User: Which surface does my antibody Fv cover on its target, a DUF2188 domain-containing protein from Solirubrobacter?

Target: MTSAAPLHVIPHRLGTWHVQREGEEEPLSEHGSETEAELAATRDAGGADVFVHDRYERVHIAGCADE

Starting Fv: VH: QVQLVQSGAEVKKPGSSVKVSCKASGGSLRKYAVGWVRQAPGQGLEWVGSVDTMFGTTNYARKFQGRVTITADKSSNIAYMELTSLRFEDTAVYYCARGQIIIFTSEGTPYTDGLDVWGQGTTVTVSS VL: QSALTQPPSASGSPGQSVTISCTGTYNDNEDRIFYSWYQQHAGKVPKLMIFENDKRPSGVPDRFSGSKSGNTASLTVSGLQAEDEADYYCSSYDLTLDELVFGGGTKLTVL

Predicted structure:
């Protein structure tokens, strides 16, 4: 049973990117790039999936961190 | 860093089959797709197909439909490509490569692009 | 047969810029086609240089840049160096064929 809701990396105004837990209104963090946000989300996911959104209605699945 | 290590070179007769392996080390294939790209001598890159490790979705180039099977074994961190009914024209270097799993949010079929880690290649020679 | 057309060759002198084109045969009316570029030195494995039209993977110098306009993607290599001499391939997922497609490749010569 997976207990943690997915994280979403979402583009925001002024070129910033938010990391947001699915179902919560406030972002967990804000970043200056997609890359920074994705790394932060992957680190904080606790086994949950990370969905990275772009401005073109696509989502990619964040991979596991390299060793 | 993740590395993709492929099985060794193969010499095959026409009509036979080959199965090439691709093992990730220093990282996981979990939540990635593994694609296969071949290159005949003196020629360009040609897509063969892929499988993703999350949904199990396969994508086979139409040229190979019916002759190729691409699989991934999540437990061993290995992907495979098997090509059957080999022809002389199948002589090539076969690469595996890792890519992201990508989905349009309004339509759900996963695909891959942006192949960022490549195996060393496996030479398959088809000769009589 | 490739659905992505590249010039077979391109050349430039050290320090100059070269742009390699990659033209699809299908209209991208909804901006749903994204291009990648791969560099391949003779006898070596391909290396991803650009993805999602204009993004560089970590470790790729910023003198490599990508762009897209309509159904044409472009790779620009500025400040040419001898080690840039290689074959360059574009690729995209073809929404009509439902498969990844590579261009025919461009041999870049640094004079």
């Amino acid at each position: 049973m997976t207990s943690a809701a997915p994280l979403h990396v979402i583009p925001h105004r002024l070129g910033t990117w938010h990391v947001q837990r699915e179902g919560e209104e406030e972002p967990l963090s804000e970043h200056g790039s997609e890359t920074e946000a994705e790394l932060a989300a992957t680190r904080d996911a606790g086994g949950a999936d990370v969905f990275v959104h772009d401005r073109y209605e696509r989502v990619h699945i964040a991979g596991c961190a390299d060793e | 860093q993740v590395q993709l290590v492929q099985s060794g070179a193969e010499v095959k007769k026409p009509g036979s089959s080959v199965k090439v392996s691709c093992k990730a080390s220093g990282g996981s294939l979990r939540k990635y797709a593994v694609g296969w790209v071949r290159q005949a001598p003196g020629q360009g890159l040609e897509w063969v197909g892929s499988v993703d490790t999350m949904f199990g979705t396969t994508n086979y180039a139409r040229k190979f439909q019916g002759r190729v099977t691409i699989t991934a074994d999540k437990s061993s961190n290995i992907a495979y490509m098997e090509l059957t009914s080999l022809r002389f024209e199948d002589t090539a270097v076969y690469y595996c490569a890792r890519g992201q799993i990508i989905i349009f949010t309004s339509e759900g079929t996963p695909y891959t692009d942006g192949l960022d880690v490549w195996g060393q290649g496996t030479t398959v020679t088809v000769s009589s | 047969q490739s659905a992505l057309t590249q010039p077979p060759s391109a050349s430039g002198s050290p320090g100059q810029s070269v742009t390699i084109s990659c033209t699809g045969t299908y209209n991208d009316n909804e901006d749903r086609i994204f291009y990648s570029w791969y560099q391949q030195h003779a006898g070596k494995v391909p290396k991803l240089m650009i993805f999602e039209n204009d993004k560089r993977p970590s470790g790729v110098p910023d003198r490599f840049s990508g762009s897209k306009s309509g159904n044409t993607a472009s790779l620009t290599v500025s400040g040419l160096q001898a080690e840039d001499e290689a074959d360059y391939y574009c690729s995209s997922y073809d929404l009509t064929l439902d498969e990844l497609v590579f261009g025919g490749g461009t041999k870049l010569t640094v004079l």

Reply: Mainly the target's strand from Glu57 to Ile61 and the tail after it. VH CDR-H3 pairs with that strand backbone to backbone, CDR-H1 lies along the tail, and VL meets target Tyr56 and Arg58. Numbering is sequential along each chain. All structures and binding changes here are computed predictions, not measurements.

User: VH Ile101 pairs with target Ile61, VH Ile102 rests against target Arg58, and VH Ser106 grazes target Glu57. Does the VH p.Ile101Met, p.Ile102Arg, p.Ser106Gly variant weaken or strengthen the association?

Reply: It greatly weakens the predicted association, leaving no reliable pose. Arginine beside target Arg58 may be repelled, though no mutation is isolated.

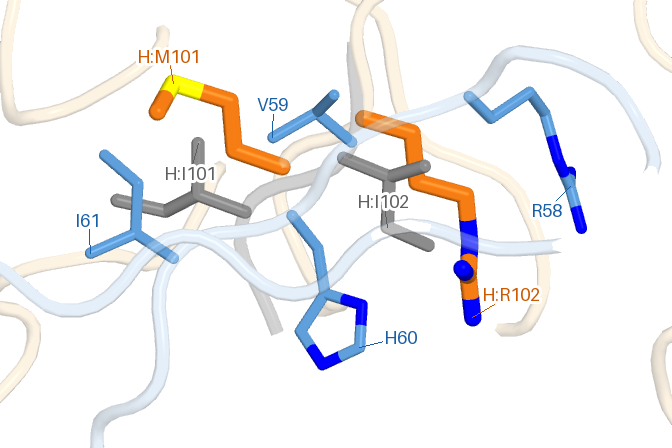
VH p.Ile101Met and p.Ile102Arg near target Arg58 to Ile61, with old side chains gray, new ones orange and target residues blue. These views use one predicted model apiece and draw its polar contacts as dashes; a bond that most other predictions lack is treated as absent in the text.

User: VH Thr105 hydrogen-bonds to target Glu57, VH Tyr111 to target Arg58, and VL Arg32 brushes target Glu57. I'm worried VH p.Thr105Asn and p.Tyr111Trp with VL p.Arg32Leu might wreck binding. Should I be?

Reply: Yes, binding is predicted to worsen. The Fv's placement becomes uncertain, so disrupted hydrogen bonds are only a guess.

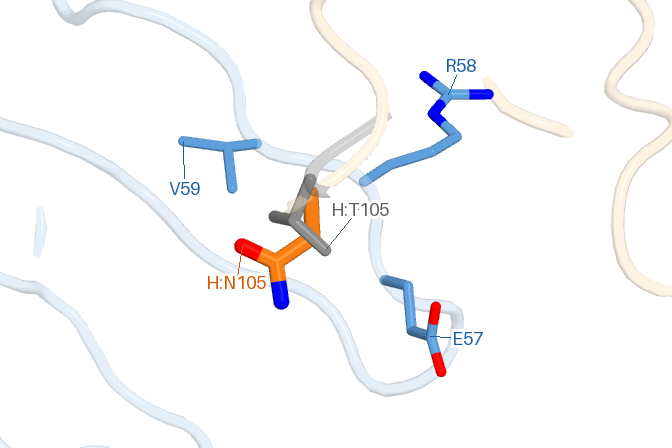
VH p.Thr105Asn beside target Glu57, Arg58 and Val59.

User: VH Ile102 and Thr105 lie along the target strand, and VL Asp31 skims target Tyr56. Say whether VH p.Ile102Ser and p.Thr105Ala with VL p.Asp31Trp hurt or help.

Reply: They hurt predicted binding. No dependable pose emerges; the smaller VH side chains may cover the strand less well.

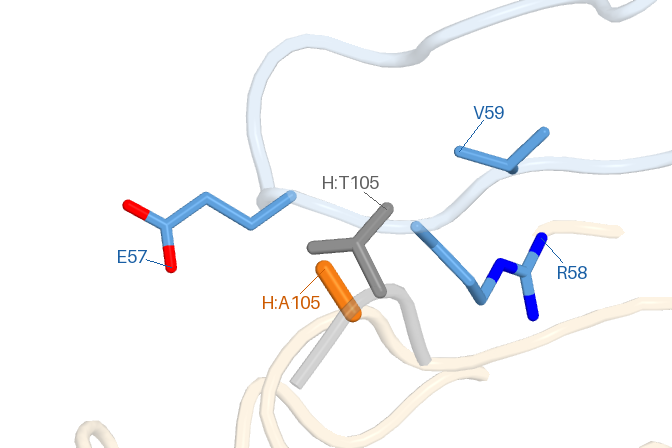
VH p.Thr105Ala beside target Glu57, Arg58 and Val59.

User: VH Tyr32 sits against target Gly63, and VH Arg98 salt-bridges target Asp66. In the model, do VH p.Tyr32Ser and p.Arg98Asn tighten or loosen the complex?

Reply: They loosen the modelled complex. The new contacts are uncertain, but removing a ring and a charge plausibly releases the target's tail.

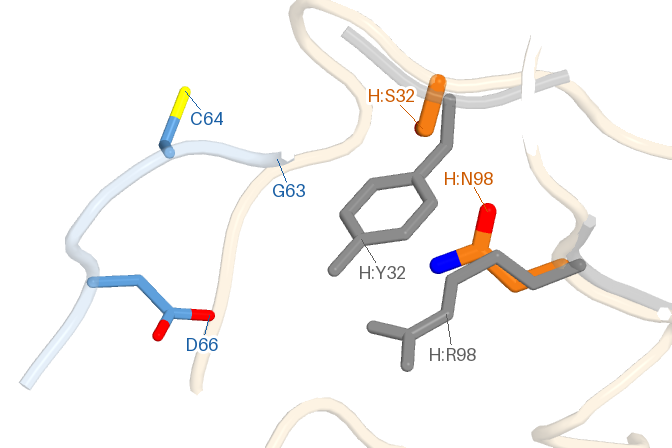
VH p.Tyr32Ser and p.Arg98Asn near target Gly63, Cys64 and Asp66.

User: VH Thr105 touches target Glu57 and Val59, while VH Tyr111 bonds to target Arg58. Do VH p.Thr105Leu and p.Tyr111Glu weaken or strengthen the association?

Reply: They weaken it in the prediction, with no trustworthy structure to explain why.

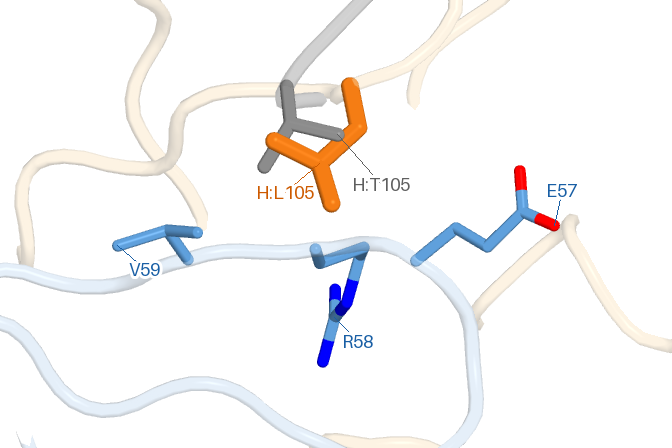
VH p.Thr105Leu beside target Glu57, Arg58 and Val59.

User: VH Arg30 leans on target Cys64, and VH Ile103 pairs with the backbone of target Val59. Should I worry about VH p.Arg30Leu with p.Ile103Tyr?

Reply: No, predicted binding improves greatly, and this variant becomes the parent. VH Tyr103 keeps the backbone bond and adds packing against target Val59, while VH Leu30 only grazes target Cys64. VH Met54 and Phe55 gain contact with target Asp49 and Ile61, respectively, though VH Thr105 and Tyr111 lose contacts. The aromatic ring probably covers the strand's hydrophobic face better.

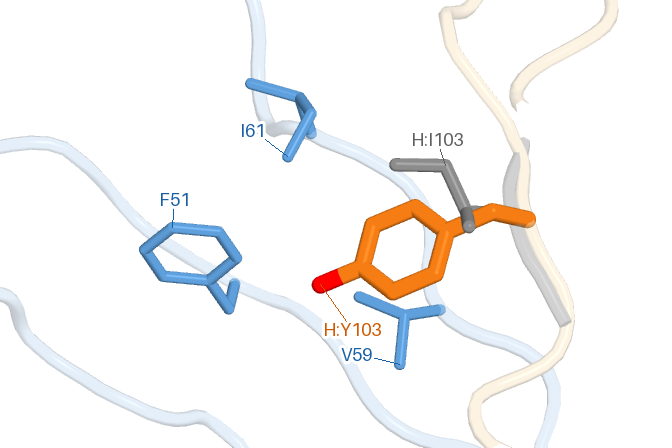
VH p.Ile103Tyr near target Phe51, Val59 and Ile61.

User: VH Leu30 grazes target Cys64, and VH Phe104 lies against target Arg58. Say whether VH p.Leu30Arg with p.Phe104Asp hurts or helps.

Reply: It hurts predicted binding badly. VH Arg30 regains its packing, but VH Asp104 sits near target Glu57. Trading an aromatic contact for charge repulsion is the likely cost.

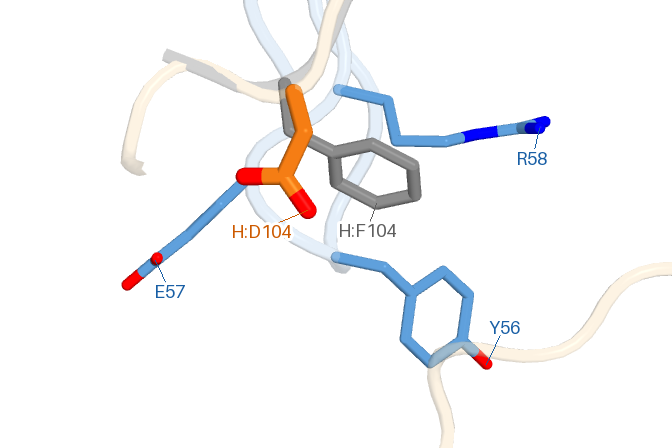
VH p.Phe104Asp near target Tyr56, Glu57 and Arg58.

User: VH Gly26 brushes target Glu67, VH Phe104 contacts target Arg58, and VL Phe34 contacts target Tyr56 and Arg58. Do VH p.Gly26Arg and p.Phe104Ala with VL p.Phe34Tyr tighten or loosen the complex?

Reply: They loosen the modelled complex considerably. VL Tyr34 adds a hydrogen bond to target Asp54, but VH Arg26 and Ala104 scarcely reach the target, and VL Glu52 loses its salt bridge to target Arg58. Uncovering that arginine probably outweighs the new bond.

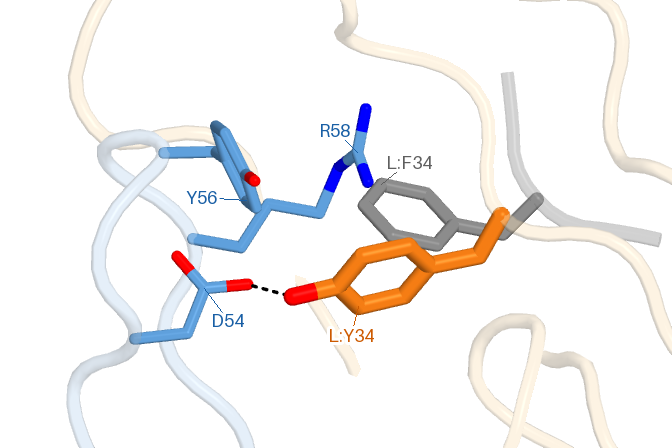
VL p.Phe34Tyr near target Asp54, Tyr56 and Arg58.

User: VH Gln100 touches target His60, VH Thr105 bonds to the backbone of target Glu57, and VL Asp98 makes no lasting contact. Do VH p.Gln100Arg and p.Thr105Ile with VL p.Asp98Asn weaken or strengthen the association?

Reply: They strengthen the predicted association, and all three join the parent. VH Arg100 hydrogen-bonds to target His60 despite the nearby positive charge of target Arg58. VH Ile105 keeps the backbone pairing and exchanges a hydroxyl bond for packing against target Glu57 and Val59. Either could explain the gain; VL Asn98 stays unengaged.

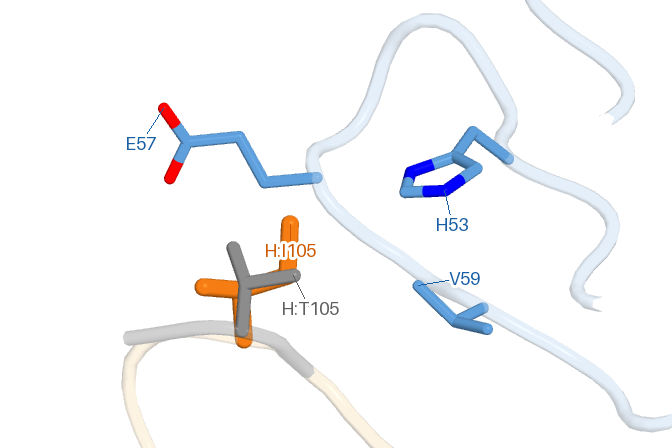
VH p.Thr105Ile near target His53, Glu57 and Val59.

User: VH Ile102 rests on target Arg58, which VH Asp113 hardly reaches. Should I fear that VH p.Ile102His and p.Asp113Glu might wreck binding?

Reply: No, predicted binding seems about the same, so the parent stays. VH His102 contacts target Arg58 and His60, and VH Glu113 salt-bridges that arginine, but VH Arg100 loses its hydrogen bond. Gains and losses may cancel.

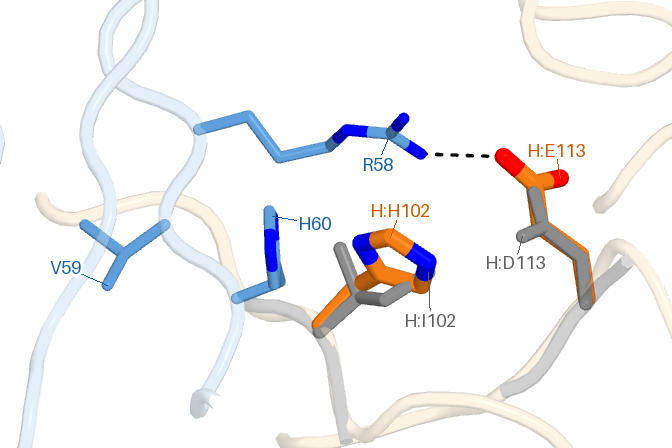
VH p.Ile102His and p.Asp113Glu near target Arg58, Val59 and His60.

User: VH Lys31 salt-bridges target Asp49 and bonds to the backbone of target Ala48; VH Phe55 covers target Ile61. Say whether VH p.Lys31Leu with p.Phe55Pro hurts or helps.

Reply: It hurts severely in the prediction, and the pose becomes unreliable. Leucine cannot make those polar bonds, and proline may distort CDR-H2.

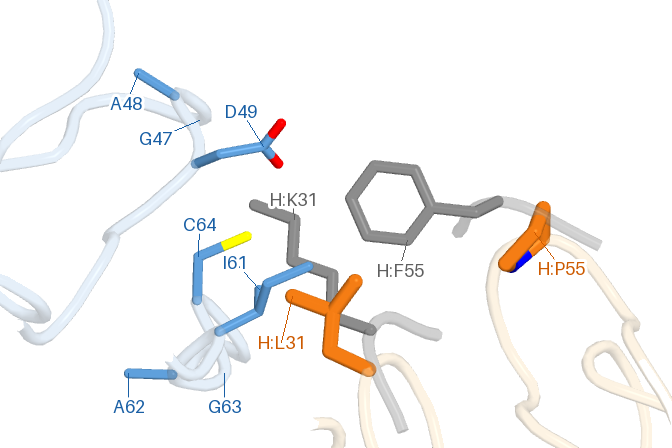
VH p.Lys31Leu and p.Phe55Pro near target Ala48, Asp49 and Ile61.

User: VH Lys31 also touches target Ile61 and Cys64, and VH Ile102 meets target Arg58. Do VH p.Lys31Met and p.Ile102Ser tighten or loosen the complex?

Reply: They loosen the modelled complex sharply. Both new residues make only glancing contacts. Losing the lysine's bonds and the isoleucine's packing probably outweighs a new salt bridge from VH Arg100 to target Glu38.

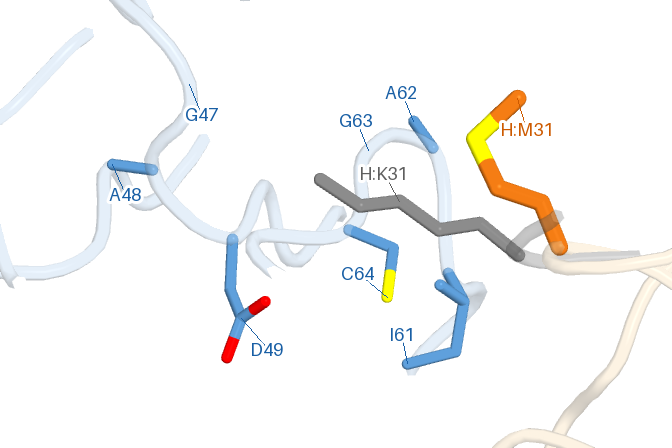
VH p.Lys31Met near target Ala48, Asp49 and Ile61 to Cys64.

User: VH Ser28 just reaches target Cys64, and VL Leu97 has no persistent contact. Do VH p.Ser28Tyr and VL p.Leu97Ile weaken or strengthen the association?

Reply: They strengthen it in the model, making this variant the parent. VH Tyr28 lies across target Cys64, Ala65 and Glu67, hydrogen-bonding to the glutamate. Its longer reach probably explains the gain, since VL Ile97 remains out of steady contact.

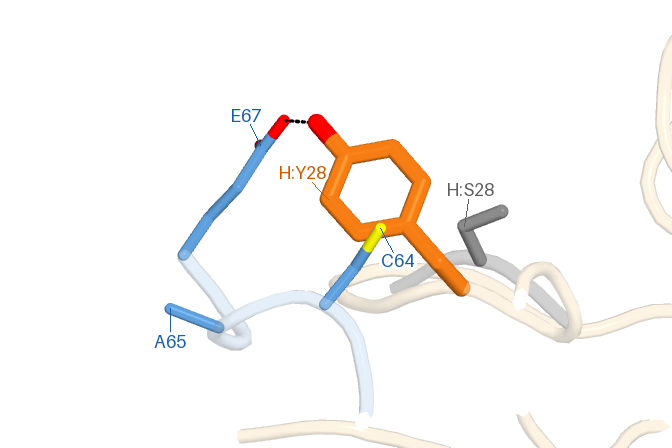
VH p.Ser28Tyr beside target Cys64, Ala65 and Glu67.

User: VH Tyr28 now contacts that tail, and VH Phe104 meets target Arg58. Should I worry about VH p.Tyr28Ser with p.Phe104Asp?

Reply: Yes, binding is predicted to worsen greatly. VH Ser28 loses the tail, while VH Asp104 still touches target Arg58. Losing either ring could contribute.

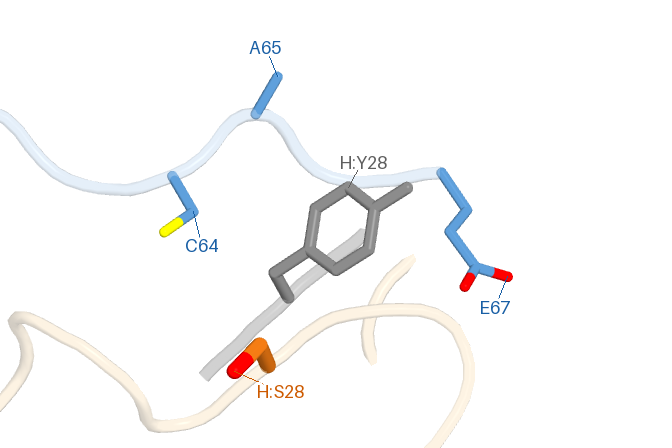
VH p.Tyr28Ser beside target Cys64, Ala65 and Glu67.

User: VH Ile101 and Ile105 pair with the backbone of target Ile61 and Glu57, respectively. Say whether VH p.Ile101Pro with p.Ile105Val hurts or helps.

Reply: It hurts predicted binding heavily, with no credible pose remaining. Proline lacks a backbone amide hydrogen and probably breaks the strand pairing; valine's share is unknown.

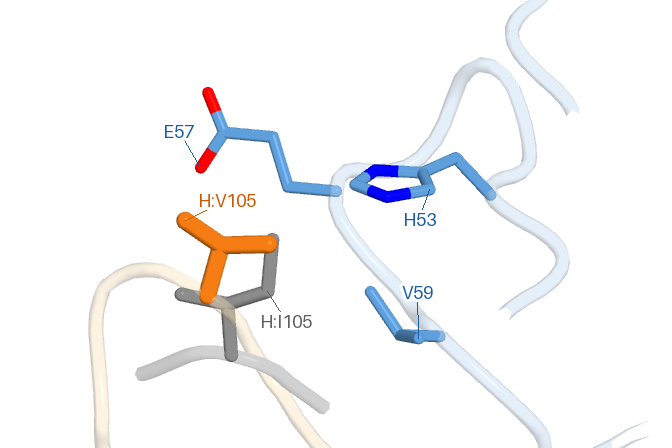
VH p.Ile105Val near target His53, Glu57 and Val59.

User: VH Tyr28 covers the target's tail, and VH Tyr103 covers target Val59. Do VH p.Tyr28Ser and p.Tyr103Ile tighten or loosen the complex?

Reply: They loosen the modelled complex greatly. VH Ile103 keeps the backbone bond without the packing, VH Ser28 leaves the tail, and VH Phe55 loses target Ile61. Backbone pairing apparently needs side-chain support.

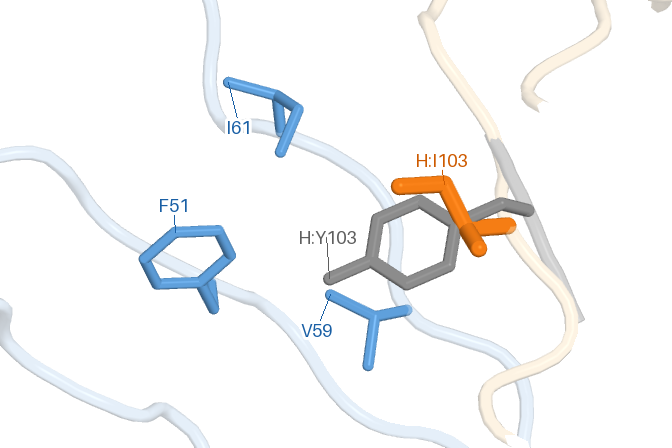
VH p.Tyr103Ile near target Phe51, Val59 and Ile61.

User: Which design is best overall?

Reply: The parent carrying VH p.Ser28Tyr, p.Arg30Leu, p.Gln100Arg, p.Ile103Tyr and p.Thr105Ile, with VL p.Leu97Ile and p.Asp98Asn. Its interface is confidently modelled, and its predicted binding far exceeds the starting Fv's.

Final Fv: VH: QVQLVQSGAEVKKPGSSVKVSCKASGGYLLKYAVGWVRQAPGQGLEWVGSVDTMFGTTNYARKFQGRVTITADKSSNIAYMELTSLRFEDTAVYYCARGRIIYFISEGTPYTDGLDVWGQGTTVTVSS VL: QSALTQPPSASGSPGQSVTISCTGTYNDNEDRIFYSWYQQHAGKVPKLMIFENDKRPSGVPDRFSGSKSGNTASLTVSGLQAEDEADYYCSSYDLTINELVFGGGTKLTVL

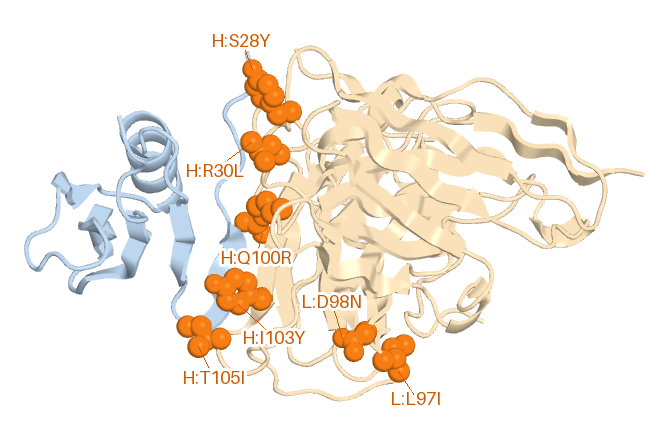
The final complex, with the target pale blue, the binder pale orange and side chains that differ from the start as orange spheres.

User: What does this target want from a binder?

Reply: The predictions favor a CDR-H3 that pairs with target Ile61, Val59 and Glu57 through VH positions 101, 103 and 105, with an aromatic ring between two isoleucines. They favor surrounding target Arg58 with bulk at VH 102, rings at VH 104 and VL 34, and an acid at VL 52. Along the target's tail they favor VH Tyr28 and Tyr32, with positive VH Lys31 and Arg98 meeting target Asp49 and Asp66.

They disfavor proline in the paired strand, small or acidic residues at VH 104, serine at VH 102, and removing those salt bridges. Because every variant combines mutations, each single-position preference remains an inference.